# Antibody Fv design against the transcriptional activator TipA

## Target and site

The target is the HTH-type transcriptional activator TipA from a Bacillota bacterium, and the sequence used may cover just one domain of it.

Target sequence: MTNKEKFEGFKQKLIDDNEKKYGKEIREKYGEDTVNKSNAKMMNLTEEQYEKMIQVGKELEETLAEAFKTGDPAGELAQKAADLHKQWLGFSWPQYNKEAHAGLAQMYVEDERFTAYYDKEQPGTAEFLRDAIFIYTGMEK

The site spans several helices and their neighbouring loops. It includes an acidic stretch around target E110 and E112, a helix carrying target E127, R130, D131 and F134, a loop around target G71, and the C-terminal tail. The binder is an antibody Fv. Its residues are labelled heavy or light and numbered sequentially along each chain.

Starting design: VH: QVQLLQSGAELVRPGSSVKISCKASGYTFTSHSIHWVKQRPGQGLEWIGQIYISSGAAHYNGNFRDKATLTADKSSSTAYMHLSSLTSEDSAVYFCARRYIGTNALAYWGQGTLVTVSA VL: DIQMTQSPASLSVSVGETVTITCRASENINNQLIWYQQKQGKSPQLLVYAASKLADGVPSRFSGSGSGTQYSLKINSLQSEDFGSYYCQHSYNLQWTFGAGTKLEIK

Structure prediction before any mutation:
């Protein structure tokens, strides 16, 4: 099995796991076509693009942890975390939309599985990120 | 519209405990933390803590860490505050509150619950 | 913890006057300053957040200002419904601290 074939199999497993865990809710919220286009974009990532996505995701997690300690979702660090989250979404989202970004952030606090992911180190992180994204997208109040 | 409806006034003895409820309506309960605030008669406001409803985790003002316990029931959209080992210092009006989304401002307040600790 | 010093503790004024209430934080709170109004026997009501943003439905005669450690609430052309207590609050570092309050009374 070539390195390319191992990488394609790995990407397919990630998509399959995400579909199993969240697929029904995401398709209900965003539609079948949107989810299928996002999955296709993920499968089309090169190894270099995938490594960049992982790096952005790691930088997001680190920045978000520091921003949470400030308690200020409008602050420089929190807004940087929101921008990194947008960048991270860019690897799977065919087109960026502010309303969709805010809607995803709202799901992070409405769905226990998303909440648990962001809150695994610090309870309240999901709500903080949602607030930071609402400011970032202009959906605050 | 967002509403927070609290349980009624309590008259209790020193050394006992009380549980105050805050029923939320008009929004998705799990998506917003609930804050609790104390106000002694003729005095200012003091933050007690907040509970993140989706996870059930709570953060407390250090002055209340051994006094208050915050919980929530997702199925009834109700937050609770349990106050233990009551003394006259705990006689106060207690408010629940919710923030504006995307801010730290407490925009929505319950009507308050008077707790009177009397010997 | 970051302390809030609110002044004055009380103020006796007439309708039509302009008043200023101040809050000083013991440390920089990066404009995480909030103002509330509380009428006797009622719940607090949000007036201003993020130091200067008016909450929905708040009359334009109210304004918030300041930065760093120094913040003010100004009420222009005071109306009879403006009497009551006013509290500042910071929310910096997930610390939710109120000022001691200012009681605004009719002269």
């Amino acid at each position: 099995m070539t390195n390319k074939e191992k990488f394609e199999g790995f990407k397919q497993k990630l998509i399959d796991d995400n579909e199993k865990k969240y697929g029904k809710e995401i398709r209900e919220k965003y539609g079948e076509d949107t989810v299928n286009k996002s999955n296709a974009k993920m499968m089309n990532l090169t190894e270099e693009q995938y490594e960049k996505m992982i790096q952005v995701g790691k930088e997001l997690e680190e920045t978000l942890a520091e921003a949470f300690k400030t308690g200020d979702p409008a602050g420089e660090l929190a807004q940087k975390a929101a921008d990194l989250h947008k960048q991270w979404l860019g690897f799977s989202w065919p087109q960026y939309n502010k309303e969709a970004h805010a809607g995803l952030a709202q799901m992070y606090v409405e769905d226990e599985r998303f909440t648990a992911y962001y809150d695994k180190e610090q309870p309240g992180t999901a709500e903080f990120l949602r607030d930071a994204i609402f400011i970032y997208t202009g959906m605050e109040k | 519209q967002v509403q927070l409806l609290q349980s009624g006034a309590e008259l209790v003895r020193p050394g006992s405990s009380v549980k105050i409820s805050c029923k939320a309506s008009g929004y998705t309960f799990t998506s917003h933390s609930i804050h609790w605030v104390k106000q002694r008669p003729g005095q200012g406001l003091e933050w007690i803590g907040q509970i993140y409803i989706s996870s059930g985790a709570a953060h407390y003002n250090g002055n209340f860490r051994d006094k208050a316990t915050l919980t929530a029931d997702k199925s009834s959209s109700t937050a609770y505050m349990h106050l233990s080992s009551l003394t006259s210092e705990d006689s106060a009006v207690y408010f629940c509150a919710r923030r504006y989304i995307g801010t730290n401002a407490l925009a929505y307040w319950g009507q308050g619950t008077l707790v009177t600790v009397s010997a | 913890d970051i302390q809030m010093t609110q002044s004055p503790a009380s103020l006796s004024v007439s309708v039509g006057e302009t008043v200023t209430i101040t809050c000083r934080a013991s440390e920089n709170i990066n404009n995480q300053l909030i103002w509330y109004q509380q009428k006797q026997g009622k719940s607090p009501q949000l007036l201003v957040y993020a130091a200067s943003k008016l909450a929905d439905g708040v009359p334009s005669r109210f304004s918030g200002s300041g930065s760093g450690t120094q913040y003010s609430l100004k009420i222009n052309s005071l109306q009879s419904e403006d009497f009551g207590s006013y509290y500042c609050q910071h929310s910096y570092n997930l610390q939710w601290t109120f000022g001691a309050g200012t009681k605004l009374e009719i002269k």

Structures and binding effects all come from computer modelling, with nothing measured in the lab. Each step edits the running best, initially the starting design, and is compared with it.

## Step 1: heavy Y52K and heavy R99N

Heavy Y52 in CDR-H2 rests against target P123, G124 and E127. Heavy R99 in CDR-H3 forms salt bridges with target E127 and D131, close to the like charge of target R130.

The pair is predicted to impair binding severely, and the model cannot place the variant reliably. Losing an aromatic surface and a charge partner for the acidic helix could each be costly, but the effects cannot be separated.

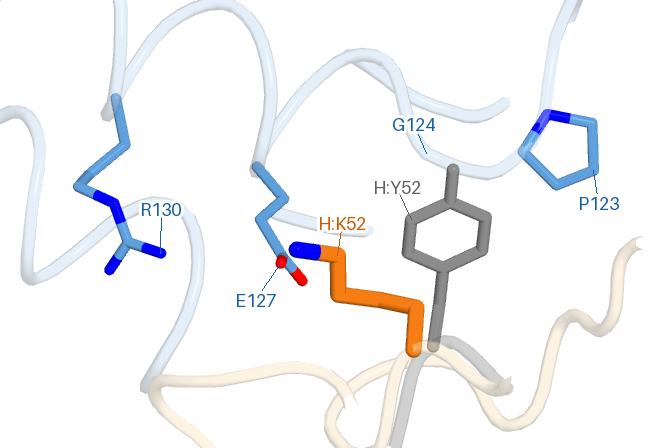
Heavy Y52K laid onto the earlier pose near target P123, G124, E127 and R130, with the old side chain gray, the new one orange and target residues blue. The close-ups each come from a single predicted structure, whose polar contacts are dashed; the text counts only contacts that most of the models share.

## Step 2: heavy R99F and light L94V

Heavy R99 pairs with target E127 and D131, while light L94 in CDR-L3 lies against target F68 and G71.

This variant ranks far lower and has no trustworthy pose. Phenylalanine cannot balance the carboxylates, and the shorter valine may fall short of target F68. Removal of the charge at heavy 99 is shared with step 1, which makes it a plausible cause.

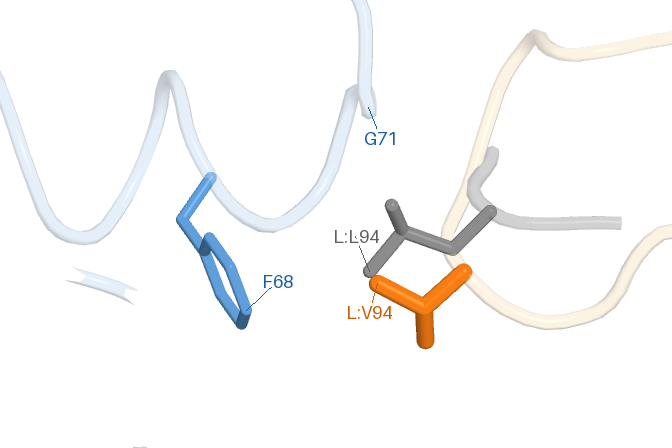
Light L94V beside target F68 and G71.

## Step 3: heavy I101R

Heavy I101 in CDR-H3 packs against target R130, F134, E140 and K141.

The predicted effect is neutral, so the edit is not kept. Arginine only grazes target D131 and E140. Heavy Y52 loses target E127, the heavy G102 backbone loses its hydrogen bond to target D131, and light D56 loses its salt bridge to target K141. New contacts may compensate: light Y92 meets target T70, and light N93 makes a backbone hydrogen bond with target K69.

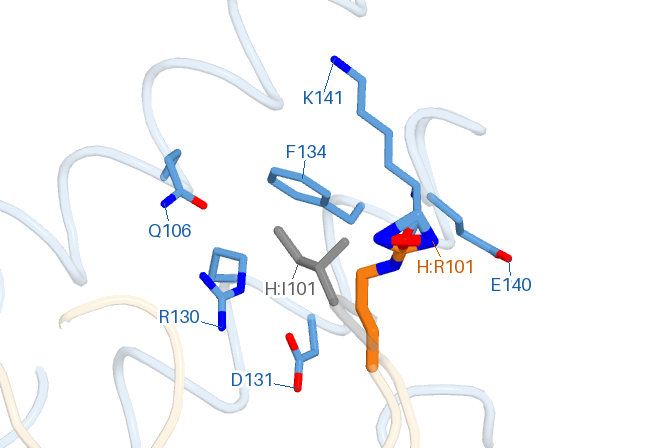
Heavy I101R among target R130, D131, F134, E140 and K141.

## Step 4: heavy S54F and heavy N104D

Heavy S54 in CDR-H2 sits against target T115 and hydrogen bonds to it. Heavy N104 in CDR-H3 hydrogen bonds to the backbone of target G71.

Together the edits are expected to reduce affinity sharply, and no dependable pose emerges. The ring may be too large for the space by target T115. Aspartate also lacks the amide hydrogen bond donor and brings negative charge toward target D72, so either edit could be responsible.

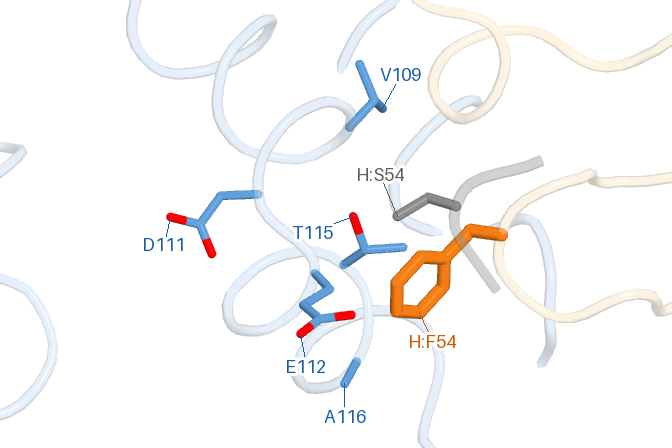
Heavy S54F near target V109, E112, T115 and A116.

## Step 5: heavy T28V and heavy S33V

Both positions are in CDR-H1. Heavy T28 touches target E110, and heavy S33 hydrogen bonds to target E127 through both backbone and side chain.

The predicted effect is strongly negative, with the placement left uncertain. Each edit removes a hydroxyl. The loss at heavy 33 seems likelier to matter, because that hydroxyl is bonded to a carboxylate.

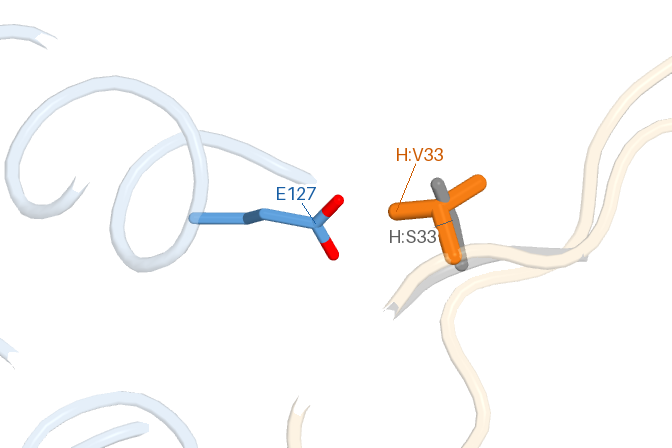
Heavy S33V laid onto the earlier pose beside target E127.

## Step 6: heavy S33D and heavy H59F

Heavy S33 holds target E127 by hydrogen bonds, whereas heavy H59 in CDR-H2 only brushes target P123.

The variant ranks far below the running best and does not dock convincingly. Aspartate would put a negative charge against target E127, a likely source of repulsion, though the phenylalanine may contribute too.

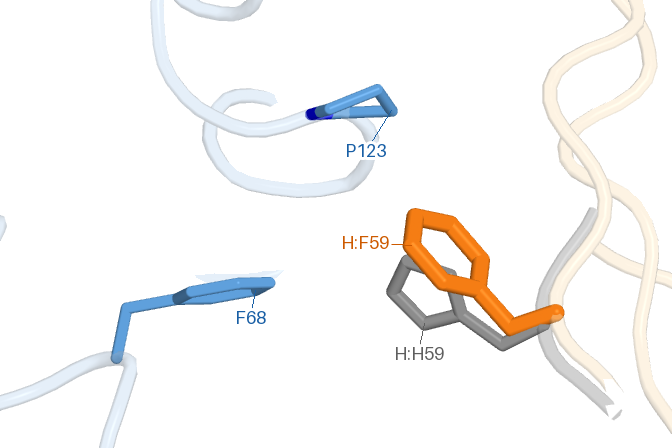
Heavy H59F laid onto the earlier pose near target F68 and P123.

## Step 7: heavy T103I

Heavy T103 in CDR-H3 makes only marginal contact with target D131.

Predicted binding is essentially unchanged, and threonine stays. Isoleucine finds no consistent partner on the target. Heavy H59 settles against target P123, while heavy I101 and light D56 both lose target K141. Added hydrophobicity seems to offer little when the side chain does not reach a surface.

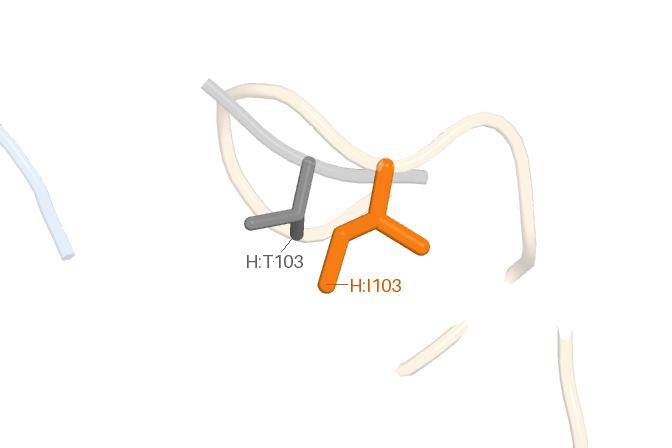
Heavy T103I, with no target residue close enough to be drawn.

## Step 8: light N93Y

Light N93 in CDR-L3 shares a backbone-to-backbone hydrogen bond with target T70.

The edit ranks about level with the running best and is left behind. Tyrosine keeps the bond and adds packing against target T70. The position probably tolerates the swap because its hydrogen bond does not involve the side chain.

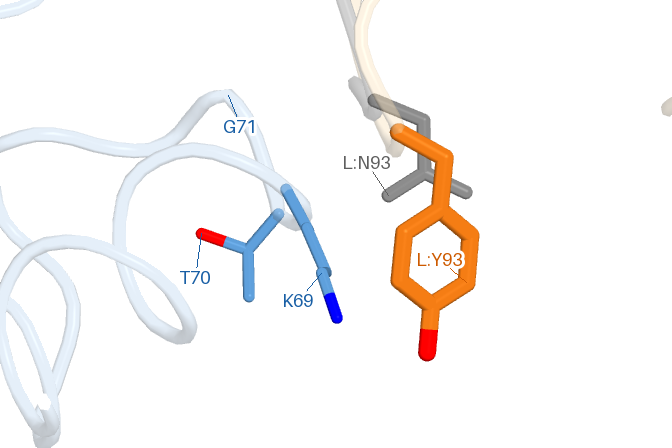
Light N93Y next to target K69, T70 and G71.

## Step 9: heavy S31D

Heavy S31 in CDR-H1 hydrogen bonds to target Q106 and, through its backbone, to target R130.

This edit alone is predicted to impair binding greatly, and the model finds no reliable pose. Although target R130 is nearby, so is target E110, and an added carboxylate is probably repelled by that acidic stretch.

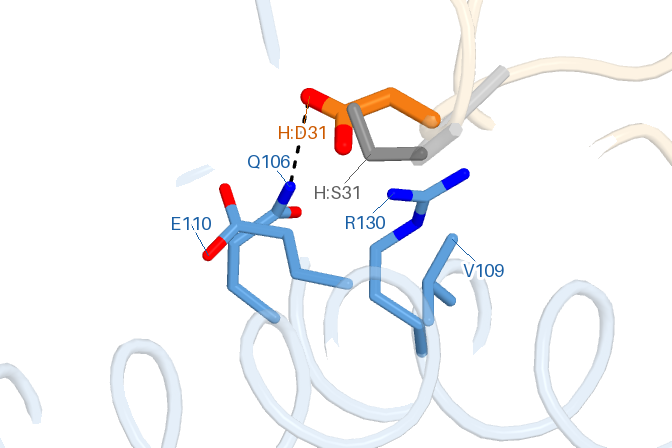
Heavy S31D among target Q106, V109, E110 and R130.

## Step 10: heavy S31V and heavy S54G

The hydroxyl of heavy S31 bonds to target Q106, and that of heavy S54 to target T115.

No clear change in affinity is expected, and neither edit is carried forward. Valine packs against target Q106, V109 and E110 and keeps the backbone bond to target R130. Glycine only skims target E112 and T115, and heavy T28 loses target E110. Neither hydroxyl appears essential, although a gain at one position could mask a loss at the other.

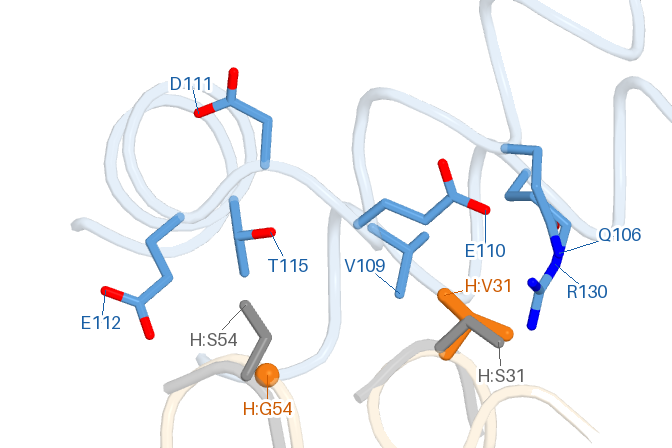
Heavy S31V and heavy S54G with target Q106, V109, E110, E112, T115 and R130.

## Step 11: heavy S33Y and light S91W

Heavy S33 is hydrogen bonded to target E127, and light S91 in CDR-L3 lightly touches target G71.

The predicted effect is heavily negative, and the complex cannot be modelled with confidence. Large rings in place of serines may crowd the interface. Valine, aspartate and tyrosine at heavy 33 all accompany steep drops, which suggests a need for serine, though each comes with a second edit.

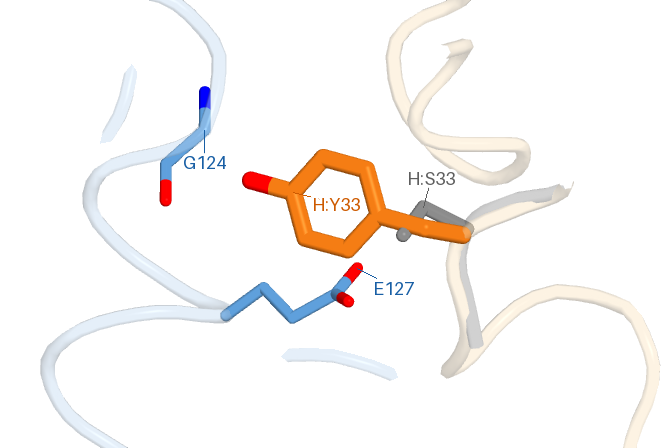
Heavy S33Y laid onto the earlier pose near target G124 and E127.

## Step 12: heavy S54L and heavy S55I

Heavy S54 packs and hydrogen bonds at target T115. Its neighbour heavy S55 has only faint contact with target T115 and D119.

The pair ranks much lower, without a credible pose. Bulky hydrophobic groups probably fit poorly against this polar, acidic surface. Limited room at heavy 54 would agree with both the phenylalanine and the glycine variants.

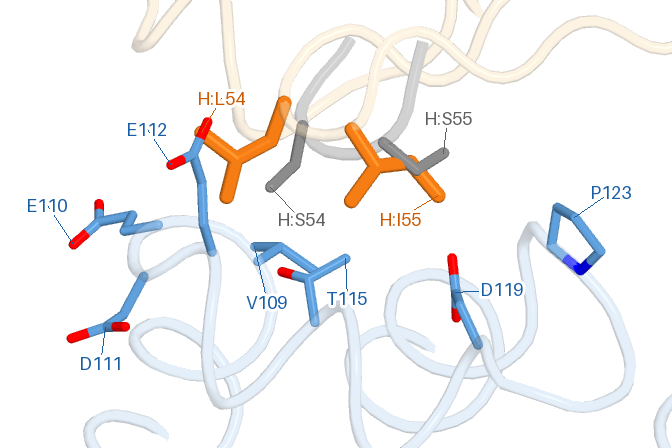
Heavy S54L and heavy S55I near target E112, T115, D119 and P123.

## Step 13: heavy T28Q and heavy Y52W

Heavy T28 lies against target E110, and heavy Y52 covers target P123, G124 and E127.

The combination is predicted to improve binding and becomes the running best. Tryptophan covers the same residues as tyrosine, while glutamine only grazes target Q106 and E110. Light Q32 gains a hydrogen bond to target D72 and light Y92 meets target T70, but light L94 loses target G71. The broader ring may sit better on the exposed proline and glycine, although this step does not isolate it.

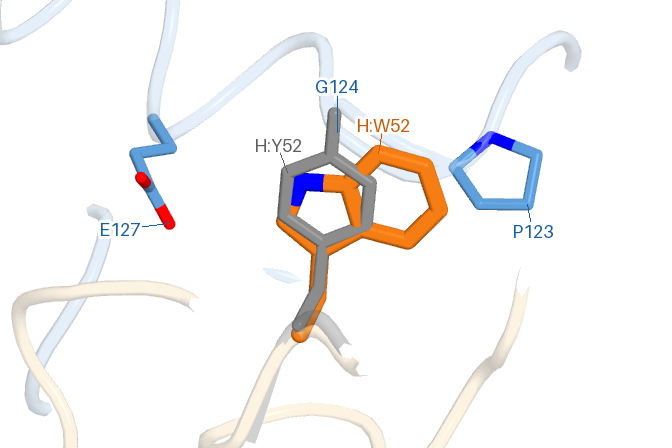
Heavy Y52W against target P123, G124 and E127.

## Step 14: heavy S31H and light Q32K

Heavy S31 hydrogen bonds to target Q106 and, by its backbone, to target R130. Light Q32 in CDR-L1 packs against target D72 and hydrogen bonds to it.

These edits are expected to reduce affinity substantially and are dropped. Histidine hydrogen bonds to target Q106 and E110, packs against them and target V109, and retains the backbone bond. Lysine forms a salt bridge with target D72, while light Y92 loses target T70. These mostly favorable-looking contacts do not explain the drop.

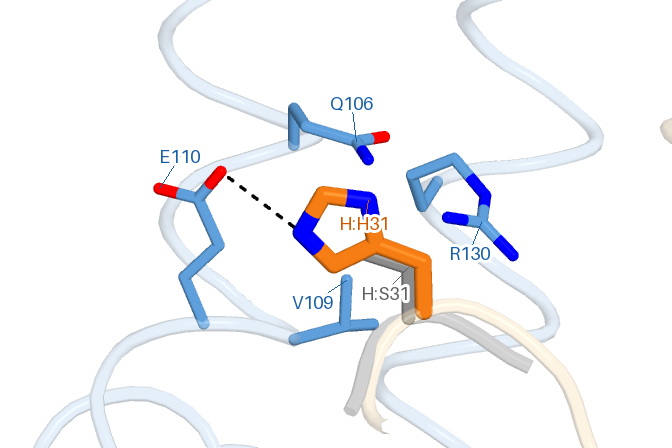
Heavy S31H among target Q106, V109, E110 and R130.

## Step 15: heavy T103Y

In the running best, heavy T103 makes only glancing contact with target P73.

Tyrosine is predicted to improve binding greatly and joins the running best. It packs against target A74, I135 and E140. Heavy W52 also reaches target F68 and light L94 regains target G71, while light Y92 loses target T70. The long aromatic side chain probably spans a gap to a partly hydrophobic patch that neither threonine nor isoleucine reaches.

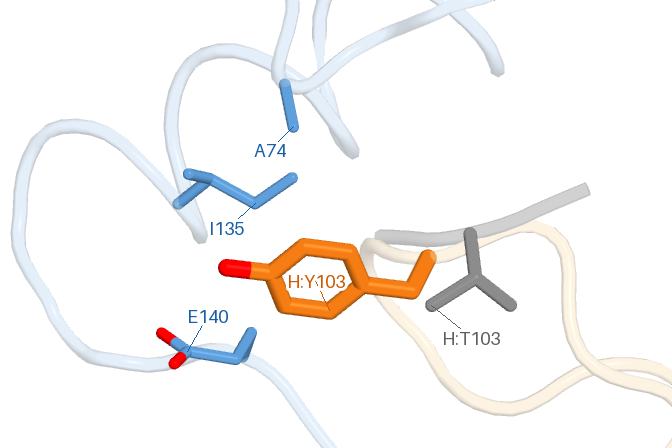
Heavy T103Y with target A74, I135 and E140.

## Step 16: heavy S31A and heavy R99K

Heavy S31 now rests on target V109, with its backbone bonded to target R130. Heavy R99 bridges to target E127 and D131 while lying close to target R130.

The predicted effect is positive, and both edits are carried forward. Alanine keeps the contacts of serine. Lysine retains the salt bridge to target D131, gives up the one to target E127, and no longer sits close to target R130. Reduced repulsion may help, as may a small nonpolar group against target V109, but neither edit is tested alone.

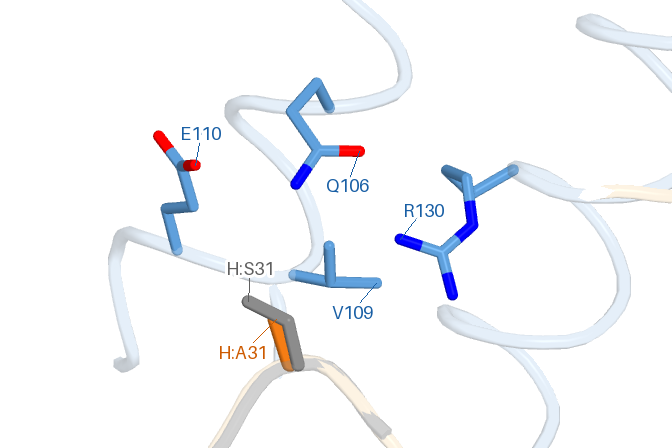
Heavy S31A near target Q106, V109, E110 and R130.

## Step 17: heavy Q28T

Heavy Q28 now packs against target E110 and hydrogen bonds to its backbone.

Restoring threonine leaves the ranking about the same, so glutamine stays. Threonine also packs against and hydrogen bonds to target E110, while light D56 loses its salt bridge to target K141. Since the two residues seem interchangeable here, heavy Y52W is the likelier source of the gain in step 13.

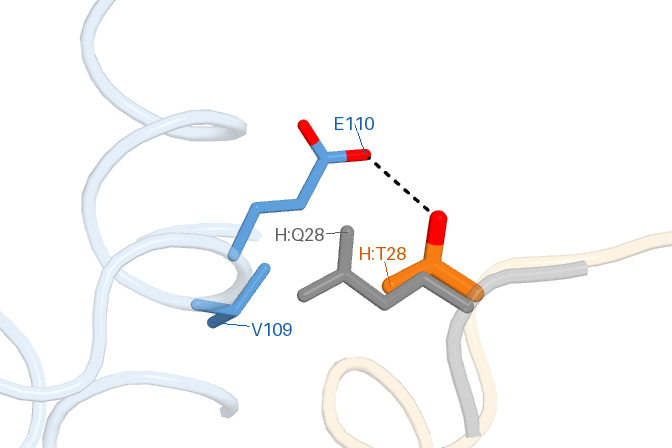
Heavy Q28T beside target V109 and E110.

## The best design

The overall best comes from step 16 and carries heavy T28Q, S31A, Y52W, R99K and T103Y, with the light chain unchanged. It ranks far higher than the starting design, and its interface is predicted with confidence.

Final design: VH: QVQLLQSGAELVRPGSSVKISCKASGYQFTAHSIHWVKQRPGQGLEWIGQIWISSGAAHYNGNFRDKATLTADKSSSTAYMHLSSLTSEDSAVYFCARKYIGYNALAYWGQGTLVTVSA VL: DIQMTQSPASLSVSVGETVTITCRASENINNQLIWYQQKQGKSPQLLVYAASKLADGVPSRFSGSGSGTQYSLKINSLQSEDFGSYYCQHSYNLQWTFGAGTKLEIK

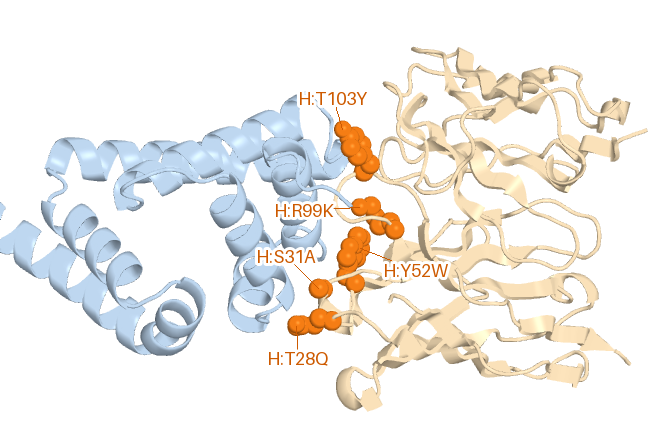
The whole final complex, with the target pale blue, the binder pale orange and side chains that differ from the start as orange spheres.

## What this target wants from a binder

The predictions favor large aromatics at two positions. The clearest case is tyrosine at heavy 103, reaching target A74, I135 and E140. Tryptophan at heavy 52, over target F68, P123 and G124, has less direct support.

At the central helix, they favor serine at heavy 33 for target E127 and a positive charge at heavy 99 for target D131, with lysine in the best design. Heavy 31 appears to suit a small, uncharged residue beside target V109, and heavy 54 a small one. Heavy 28, heavy 101 and light 93 tolerate the single swaps tried.

The modelled interface also rests on heavy I101 against target F134, hydrogen bonds from heavy G102 to target D131 and heavy N104 to target G71, and light L94 against target F68. Salt bridges join framework residue heavy K74 to target E112 and light D56 to target K141.

The predictions argue against aspartate at heavy 31. From paired edits, they also caution against replacing heavy S33, removing the charge at heavy 99, adding bulk at heavy 54, and combining heavy S31H with light Q32K. Extra contacts alone are no guarantee of better predicted binding.